Q: The target is a thioredoxin domain-containing protein from Bacteria candidate phyla.

Target sequence: MLLFFYGEECPHCHRMMPLLDRLEAEHSVKFQRLETWHNAENARKLKEYDPGGEKCGGVPFFFNINTQAFVCGEVAYEDLLPLIGDAEEADA

Starting minibinder: GREYESAYDFYLDRLRRRLSAIEEQVRRKGDRELLRSFRRLRRDLEREFSLVEGRDERVVRSRYRSLMERLGRFMEENLGQELTPFD

Folding the sequences together gives this model.
Amino acid sequence: MLLFFYGEECPHCHRMMPLLDRLEAEHSVKFQRLETWHNAENARKLKEYDPGGEKCGGVPFFFNINTQAFVCGEVAYEDLLPLIGDAEEADA
Amino acid sequence: GREYESAYDFYLDRLRRRLSAIEEQVRRKGDRELLRSFRRLRRDLEREFSLVEGRDERVVRSRYRSLMERLGRFMEENLGQELTPFD
Repeated sequence: MLLFFYGEECPHCHRMMPLLDRLEAEHSVKFQRLETWHNAENARKLKEYDPGGEKCGGVPFFFNINTQAFVCGEVAYEDLLPLIGDAEEADA
Repeated sequence: GREYESAYDFYLDRLRRRLSAIEEQVRRKGDRELLRSFRRLRRDLEREFSLVEGRDERVVRSRYRSLMERLGRFMEENLGQELTPFD
């Protein structure tokens, strides 16, 4: 399962969204996109997966629950590829 | 979870954990000037936080939040990130 934590007003997060759209299309994967600045449940999930900010400490935050791979901040498209190295397609 | 003897010890542990995570991110970028700049900031933040050792929780928390704002500016300017509010 692939997660993308972001903030609605976060410019770096929004610049990553077209790259994420491309990644999903080219590799047939889906990210659960979790807004954390106005959604308390998603903010609690962020703290669950990044306790104490020990991984990123901020958004955007990309996380693969299965492999524990993560990416912090605004990055190039190629930097997202390790997130999906062992990722399964969204279909069963 | 680790129990803490004081509010100062709690926020000091949080500060150190966040600073270490950011330092590793900066180190991985391979930009030695940026790493030097961050290590200077880290020393300043840790020094300034030590000044409230022994103070009550409100003072300690207020100082911690002020230092987190400075860390957040560094992250925004240099790492393409916005700091996640603690708690």

A: All structures and shifts in binding discussed here are computed predictions, with no measurement to confirm them.

Q: What happens on changing the binder's arginine 18 to threonine, glycine 80 to threonine and threonine 84 to tyrosine?

A: Arg18, in helix 1, grazes target Gly53 and nearby glycines. In the binder's tail loop, Gly80 and Thr84 form backbone hydrogen bonds with target Glu74 and Gly57 respectively, and Thr84 touches target Leu46. Predicted binding is far weaker. The mutant has no reliable placement, and no single change can be blamed.

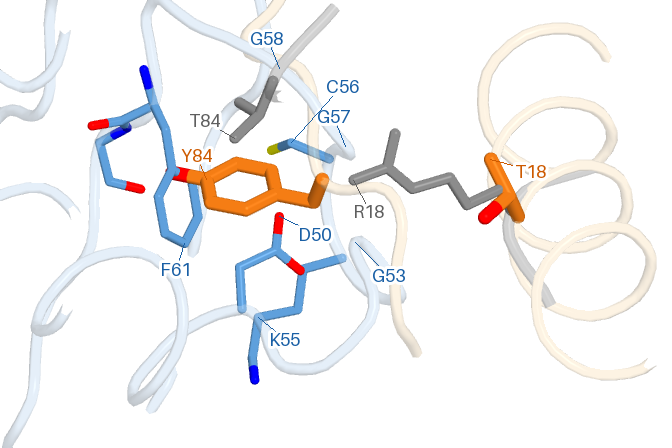
Threonine 84 to tyrosine and arginine 18 to threonine, overlaid on the earlier pose, with old side chains gray, new ones orange and target residues, including Gly57, blue. Throughout, dashed lines are the polar contacts of just the one model drawn; the discussion ignores those that don't recur across predictions.

Q: And glutamine 25 to leucine with leucine 79 to tyrosine?

A: Gln25, in helix 1, hydrogen-bonds to the backbone of target Lys55 and Cys56 and touches Cys72. Leu79, in helix 3, skims target Gly73 and Glu74. The modelled interface deteriorates sharply, leaving no dependable pose to explain why.

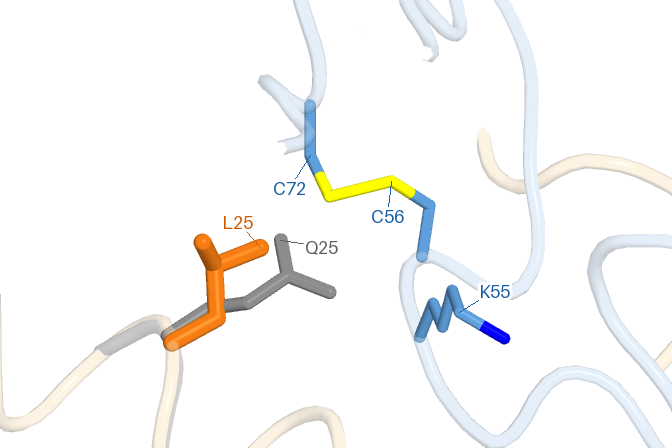
Glutamine 25 to leucine, overlaid on the earlier pose near target Lys55, Cys56 and Cys72.

Q: What about glutamine 25 to leucine with glutamine 81 to leucine?

A: Gln25 has the contacts just described, and Gln81, in the tail, rests against target Gly73. Predicted binding is much stronger, making this the current lead. Leu25 gives up the hydrogen bonds but keeps target Cys72, while Leu81 nestles among target Cys56, Gly58, Val59, Cys72 and Gly73. Binder Leu79 gains a backbone bond to target Glu74. Filling that largely nonpolar patch probably helps, though neither change is isolated.

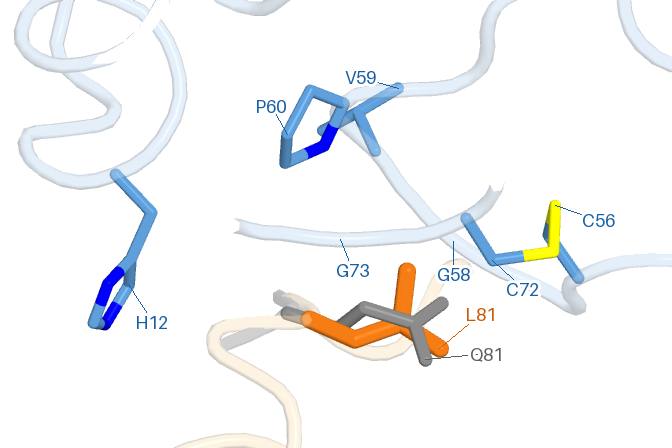
Glutamine 81 to leucine, beside target Cys56, Val59 and Cys72.

Q: How about glutamate 82 to histidine, leucine 83 to isoleucine and threonine 84 to phenylalanine?

A: Along the tail, Glu82 touches target Cys10, His12 and Trp37, and Leu83 grazes target Gly57 and Gly58. The backbones of Glu82 and Thr84 bond to target Val59 and Gly57. The modelled interface improves, and all three changes join the current lead. Both bonds persist, His82 leans on target Trp37, and Phe84 covers target Leu46, Gly53, Gly57 and Gly58. Glycines leave backbone exposed, which may suit a flat ring, but the credit cannot be divided.

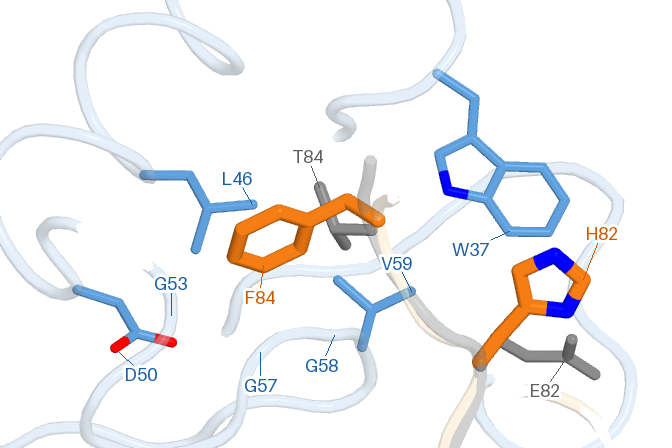
Glutamate 82 to histidine and threonine 84 to phenylalanine, with target Trp37 and Leu46.

Q: What of arginine 14 to glutamine with histidine 82 to phenylalanine?

A: Arg14, in helix 1, meets target Gly52, and His82 meets target Trp37. By the model, this mutant is less likely to bind. Phe82 adds target Cys10, Pro11 and His12, but Gln14 makes no lasting contact and binder Arg17 stops packing against target Glu54. The helix's losses may outweigh the tail's gains.

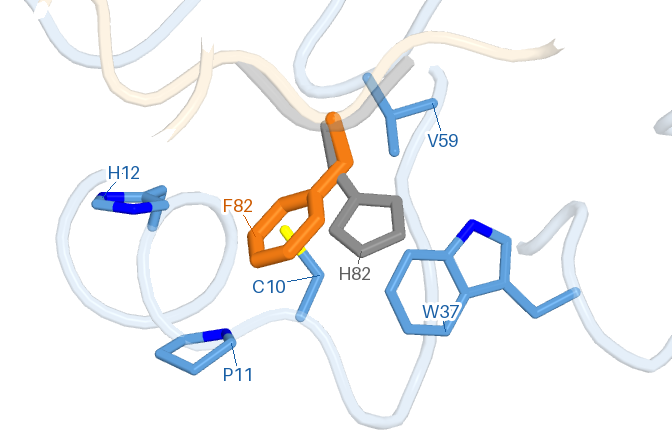
Histidine 82 to phenylalanine, near target Cys10, Pro11, His12 and Trp37.

Q: And alanine 21 to valine?

A: Ala21, in helix 1, sits against target Glu54. Predicted binding is weaker. Val21 still touches that glutamate, but binder Arg17 loses its packing and salt bridge there, suggesting that extra bulk disturbs the charge pair.

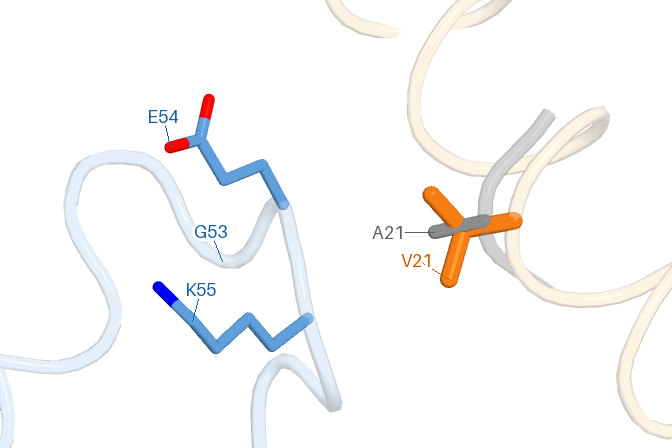
Alanine 21 to valine, beside target Gly53, Glu54 and Lys55.

Q: What about alanine 21 to leucine with phenylalanine 84 to leucine?

A: Ala21 touches target Glu54, while Phe84 covers target Leu46 and the glycines. The modelled interface deteriorates greatly. Leu21 shifts to target Lys55, and Leu84 covers less of the glycine-rich loop. Binder Arg17 loses packing against target Glu54, and binder Arg18 its hydrogen bond to target Gly57. Either change could contribute.

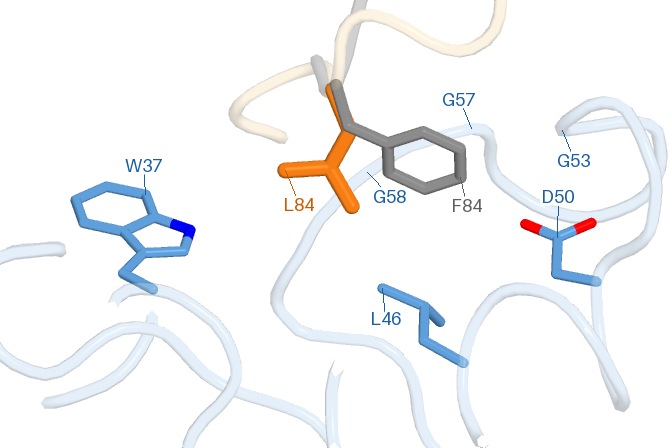
Phenylalanine 84 to leucine, near target Leu46, Gly53 and Gly58.

Q: How does leucine 81 to tyrosine fare?

A: Leu81 occupies the patch around target Val59 and Cys72. The model finds this mutant far less likely to bind and cannot place it reliably. A long ring with a hydroxyl may not fit there.

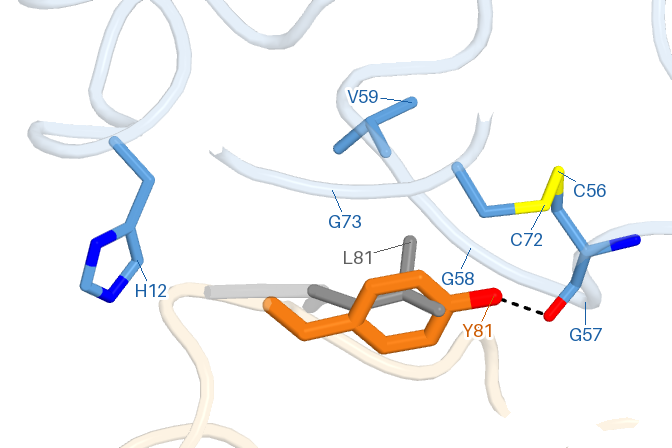
Leucine 81 to tyrosine, with target Cys56, Val59 and Cys72.

Q: And glycine 80 to alanine?

A: Gly80 bonds backbone to backbone with target Glu74. Predicted binding becomes much weaker, with no trustworthy pose. Even a methyl group may crowd this spot, or the loop may need backbone angles that favor glycine.

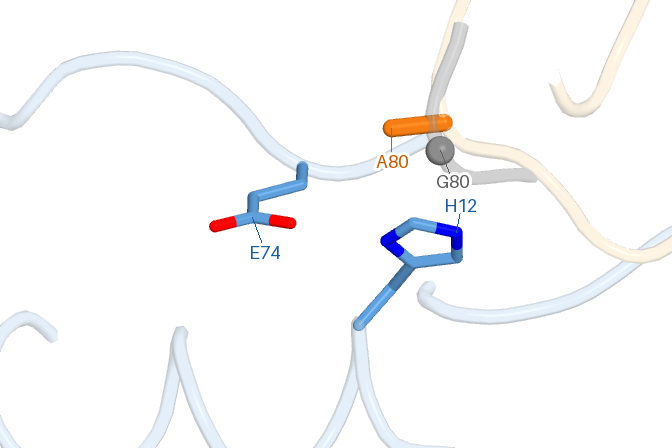
Glycine 80 to alanine, near target His12 and Glu74.

Q: What does leucine 81 to serine do?

A: Leu81 lies among target Cys56, Val59 and Cys72. The modelled interface deteriorates severely, and no clear placement emerges. Small, polar serine probably leaves the patch unfilled. Taken with tyrosine, this suggests that both size and nonpolar character matter.

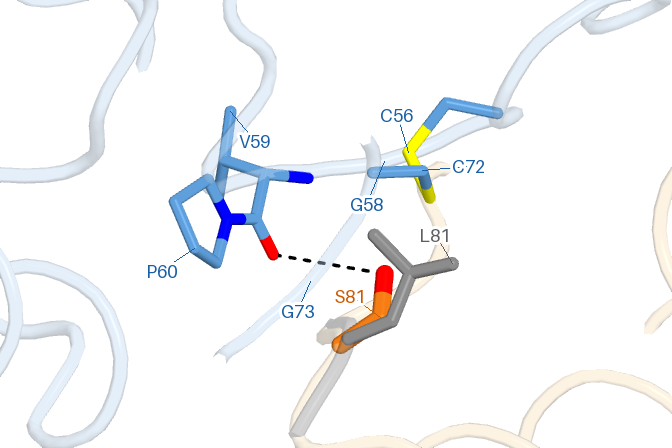
Leucine 81 to serine, with target Val59, Pro60 and Cys72.

Q: And aspartate 87 to glutamate?

A: Asp87, at the tail's tip, has no consistent target contact. The mutant is less likely to bind, by the model. Glu87 has none either, and binder Arg18 and Ile83 actually gain packing, so the contacts do not explain the result.

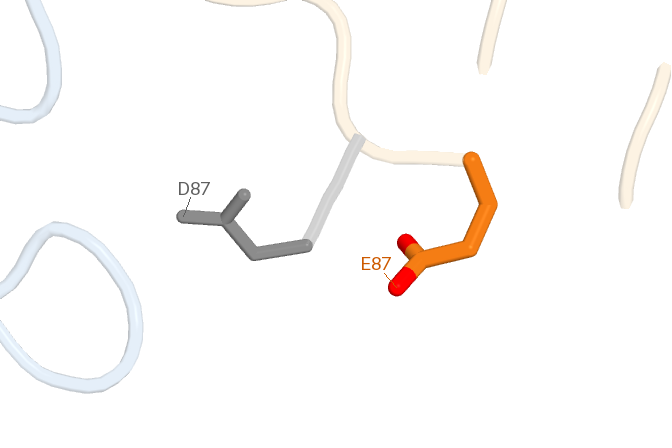
Aspartate 87 to glutamate, with the old binder overlaid on the new pose and no target residue close enough to draw.

Q: What about isoleucine 22 to glutamine?

A: Ile22, in helix 1, only brushes target Cys56. Predicted binding is stronger, and this becomes the current lead. Gln22 hydrogen-bonds to that cysteine's backbone, binder Arg18 gains packing and a hydrogen bond at target Gly53, and binder Ile83 settles against target Gly57. The amide seems to satisfy exposed backbone in a way a hydrocarbon cannot.

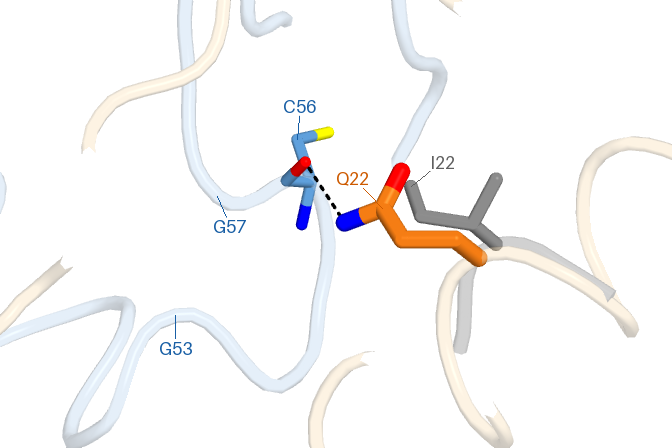
Isoleucine 22 to glutamine, beside target Gly53, Cys56 and Gly57.

Q: How about glycine 80 to proline?

A: Gly80 still holds its backbone bond to target Glu74. By the model, binding is far less likely, and the pose is uncertain. Proline lacks a backbone NH and stiffens the loop, but the alanine result suggests that simply losing glycine is costly.

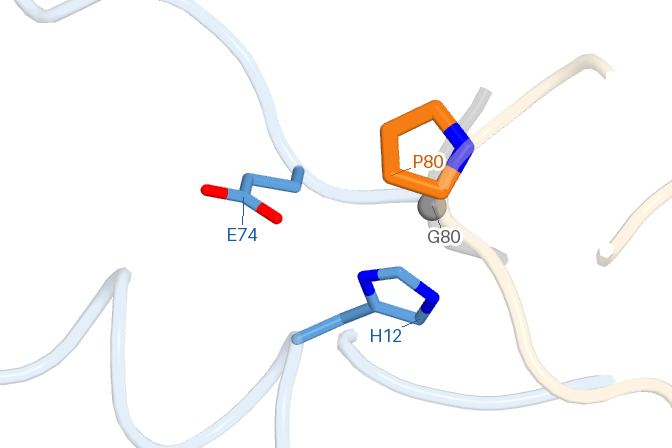
Glycine 80 to proline, near target His12 and Glu74.

Q: And isoleucine 83 to leucine?

A: Ile83 rests on target Gly57. The modelled interface deteriorates. Leu83 merely skims that loop, binder Phe86 loses target Lys47 and Gly52, and binder Arg17 loses packing against target Glu54. Isoleucine's branch near the backbone may help hold the tail extended.

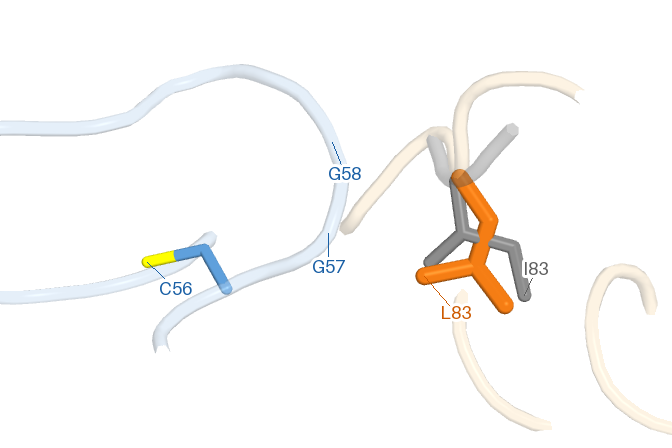
Isoleucine 83 to leucine, beside target Cys56, Gly57 and Gly58.

Q: What happens with glutamate 76 to proline?

A: Glu76, in helix 3, lies against target His12. Predicted binding is far weaker. Pro76's backbone hydrogen-bonds to that histidine, but binder Ala21 loses target Glu54. Proline probably distorts the helix, shifting how the binder sits.

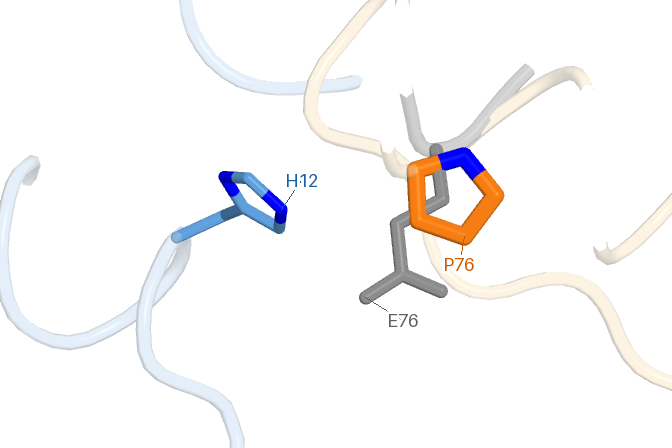
Glutamate 76 to proline, next to target His12.

Q: What about alanine 21 to leucine alone?

A: Ala21 touches target Glu54. This mutant is much less likely to bind in the model. Leu21 keeps that contact, but binder Arg17 no longer packs there, and binder Arg18 loses its hold on target Gly53. As with valine, added bulk appears to displace neighboring contacts.

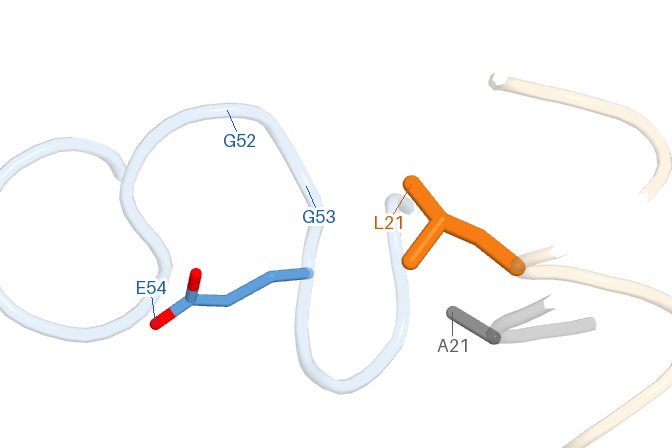
Alanine 21 to leucine, beside target Gly52, Gly53 and Glu54.

Q: And lysine 29 to proline with phenylalanine 86 to alanine?

A: Lys29, in helix 1, hardly reaches target Glu74, whereas the tail's Phe86 spreads over target Leu46, Lys47, Gly52, Gly53 and Gly57. Predicted binding weakens. Neither new residue keeps a lasting contact, although binder His82 gains target Cys10 and His12. The missing ring, a strained helix or both could be responsible.

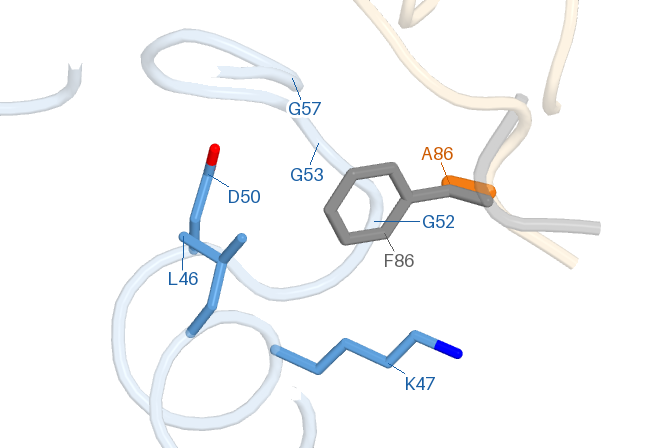
Phenylalanine 86 to alanine, near target Leu46, Lys47 and Gly52.

Q: What of glycine 80 to asparagine, isoleucine 83 to aspartate and phenylalanine 86 to asparagine?

A: Gly80 bonds to target Glu74, while Ile83 and Phe86 lie on the target's glycine-rich loop. The modelled interface deteriorates drastically, with no credible pose. Losing glycine might suffice, given the earlier mutants, but making two packing residues polar could also hurt.

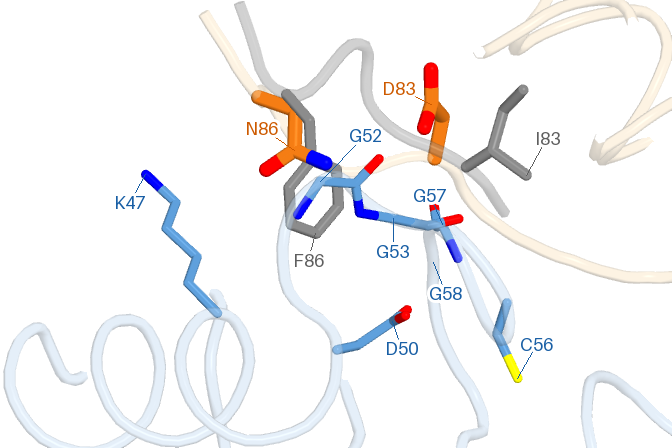
Phenylalanine 86 to asparagine and isoleucine 83 to aspartate, near target Lys47 and Gly57.

Q: How about arginine 18 to phenylalanine with glutamine 22 to valine?

A: Arg18 hydrogen-bonds to the target's backbone at Gly53 and Gly57, and Gln22 does so at target Cys56. Predicted binding is much weaker. Phe18 still touches those glycines, Val22 falls out of contact, and binder Glu76 and Ile83 lose their packing. Neither new side chain can supply the hydrogen bonds, a likely cause.

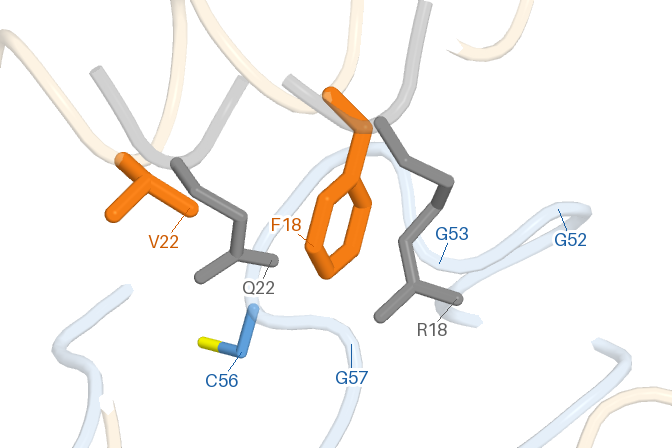
Arginine 18 to phenylalanine and glutamine 22 to valine, with target Gly53, Cys56 and Gly57.

Q: Which design comes out best overall?

A: It is the current lead, whose predicted binding is far stronger than the starting design's, with a confidently modelled interface. It carries isoleucine 22 to glutamine, glutamine 25 to leucine, glutamine 81 to leucine, glutamate 82 to histidine, leucine 83 to isoleucine and threonine 84 to phenylalanine.

Its sequence: GREYESAYDFYLDRLRRRLSAQEELVRRKGDRELLRSFRRLRRDLEREFSLVEGRDERVVRSRYRSLMERLGRFMEENLGLHIFPFD

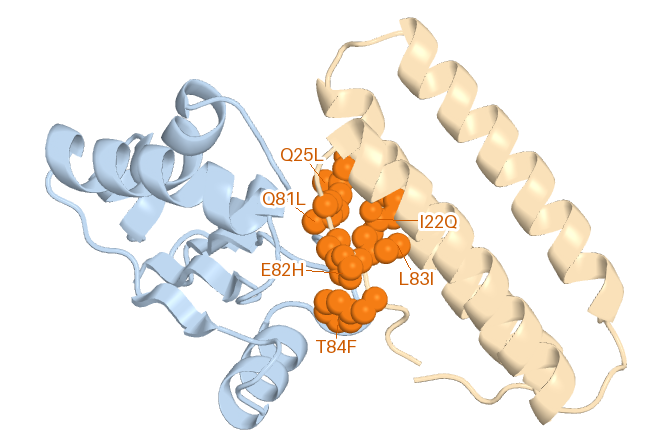
The whole final complex, with the target pale blue, the binder pale orange and side chains that differ from the start as orange spheres.

Q: So what does this target want from a binder?

A: The predictions favor a stretch from binder Leu79 to Phe84 that pairs its backbone with target Glu74, Val59 and Gly57. Within it, they favor glycine at 80, a medium-sized nonpolar leucine at 81 for the patch around target Val59 and Cys72, and isoleucine over leucine at 83. Binder His82 against target Trp37, and binder Phe84 and Phe86 over target Leu46 and the glycines, complete the tail, though those positions change only alongside others.

On helix 1, they favor Arg17 for its salt bridge to target Glu54, a small alanine at 21, and hydrogen-bonding side chains at 18 and 22 for the target's exposed backbone, with Leu25 resting on target Cys72. They argue against replacing binder Gly80, putting tyrosine or serine at 81, adding bulk at 21, making 18 and 22 both nonpolar, or placing proline in helix 3 at 76.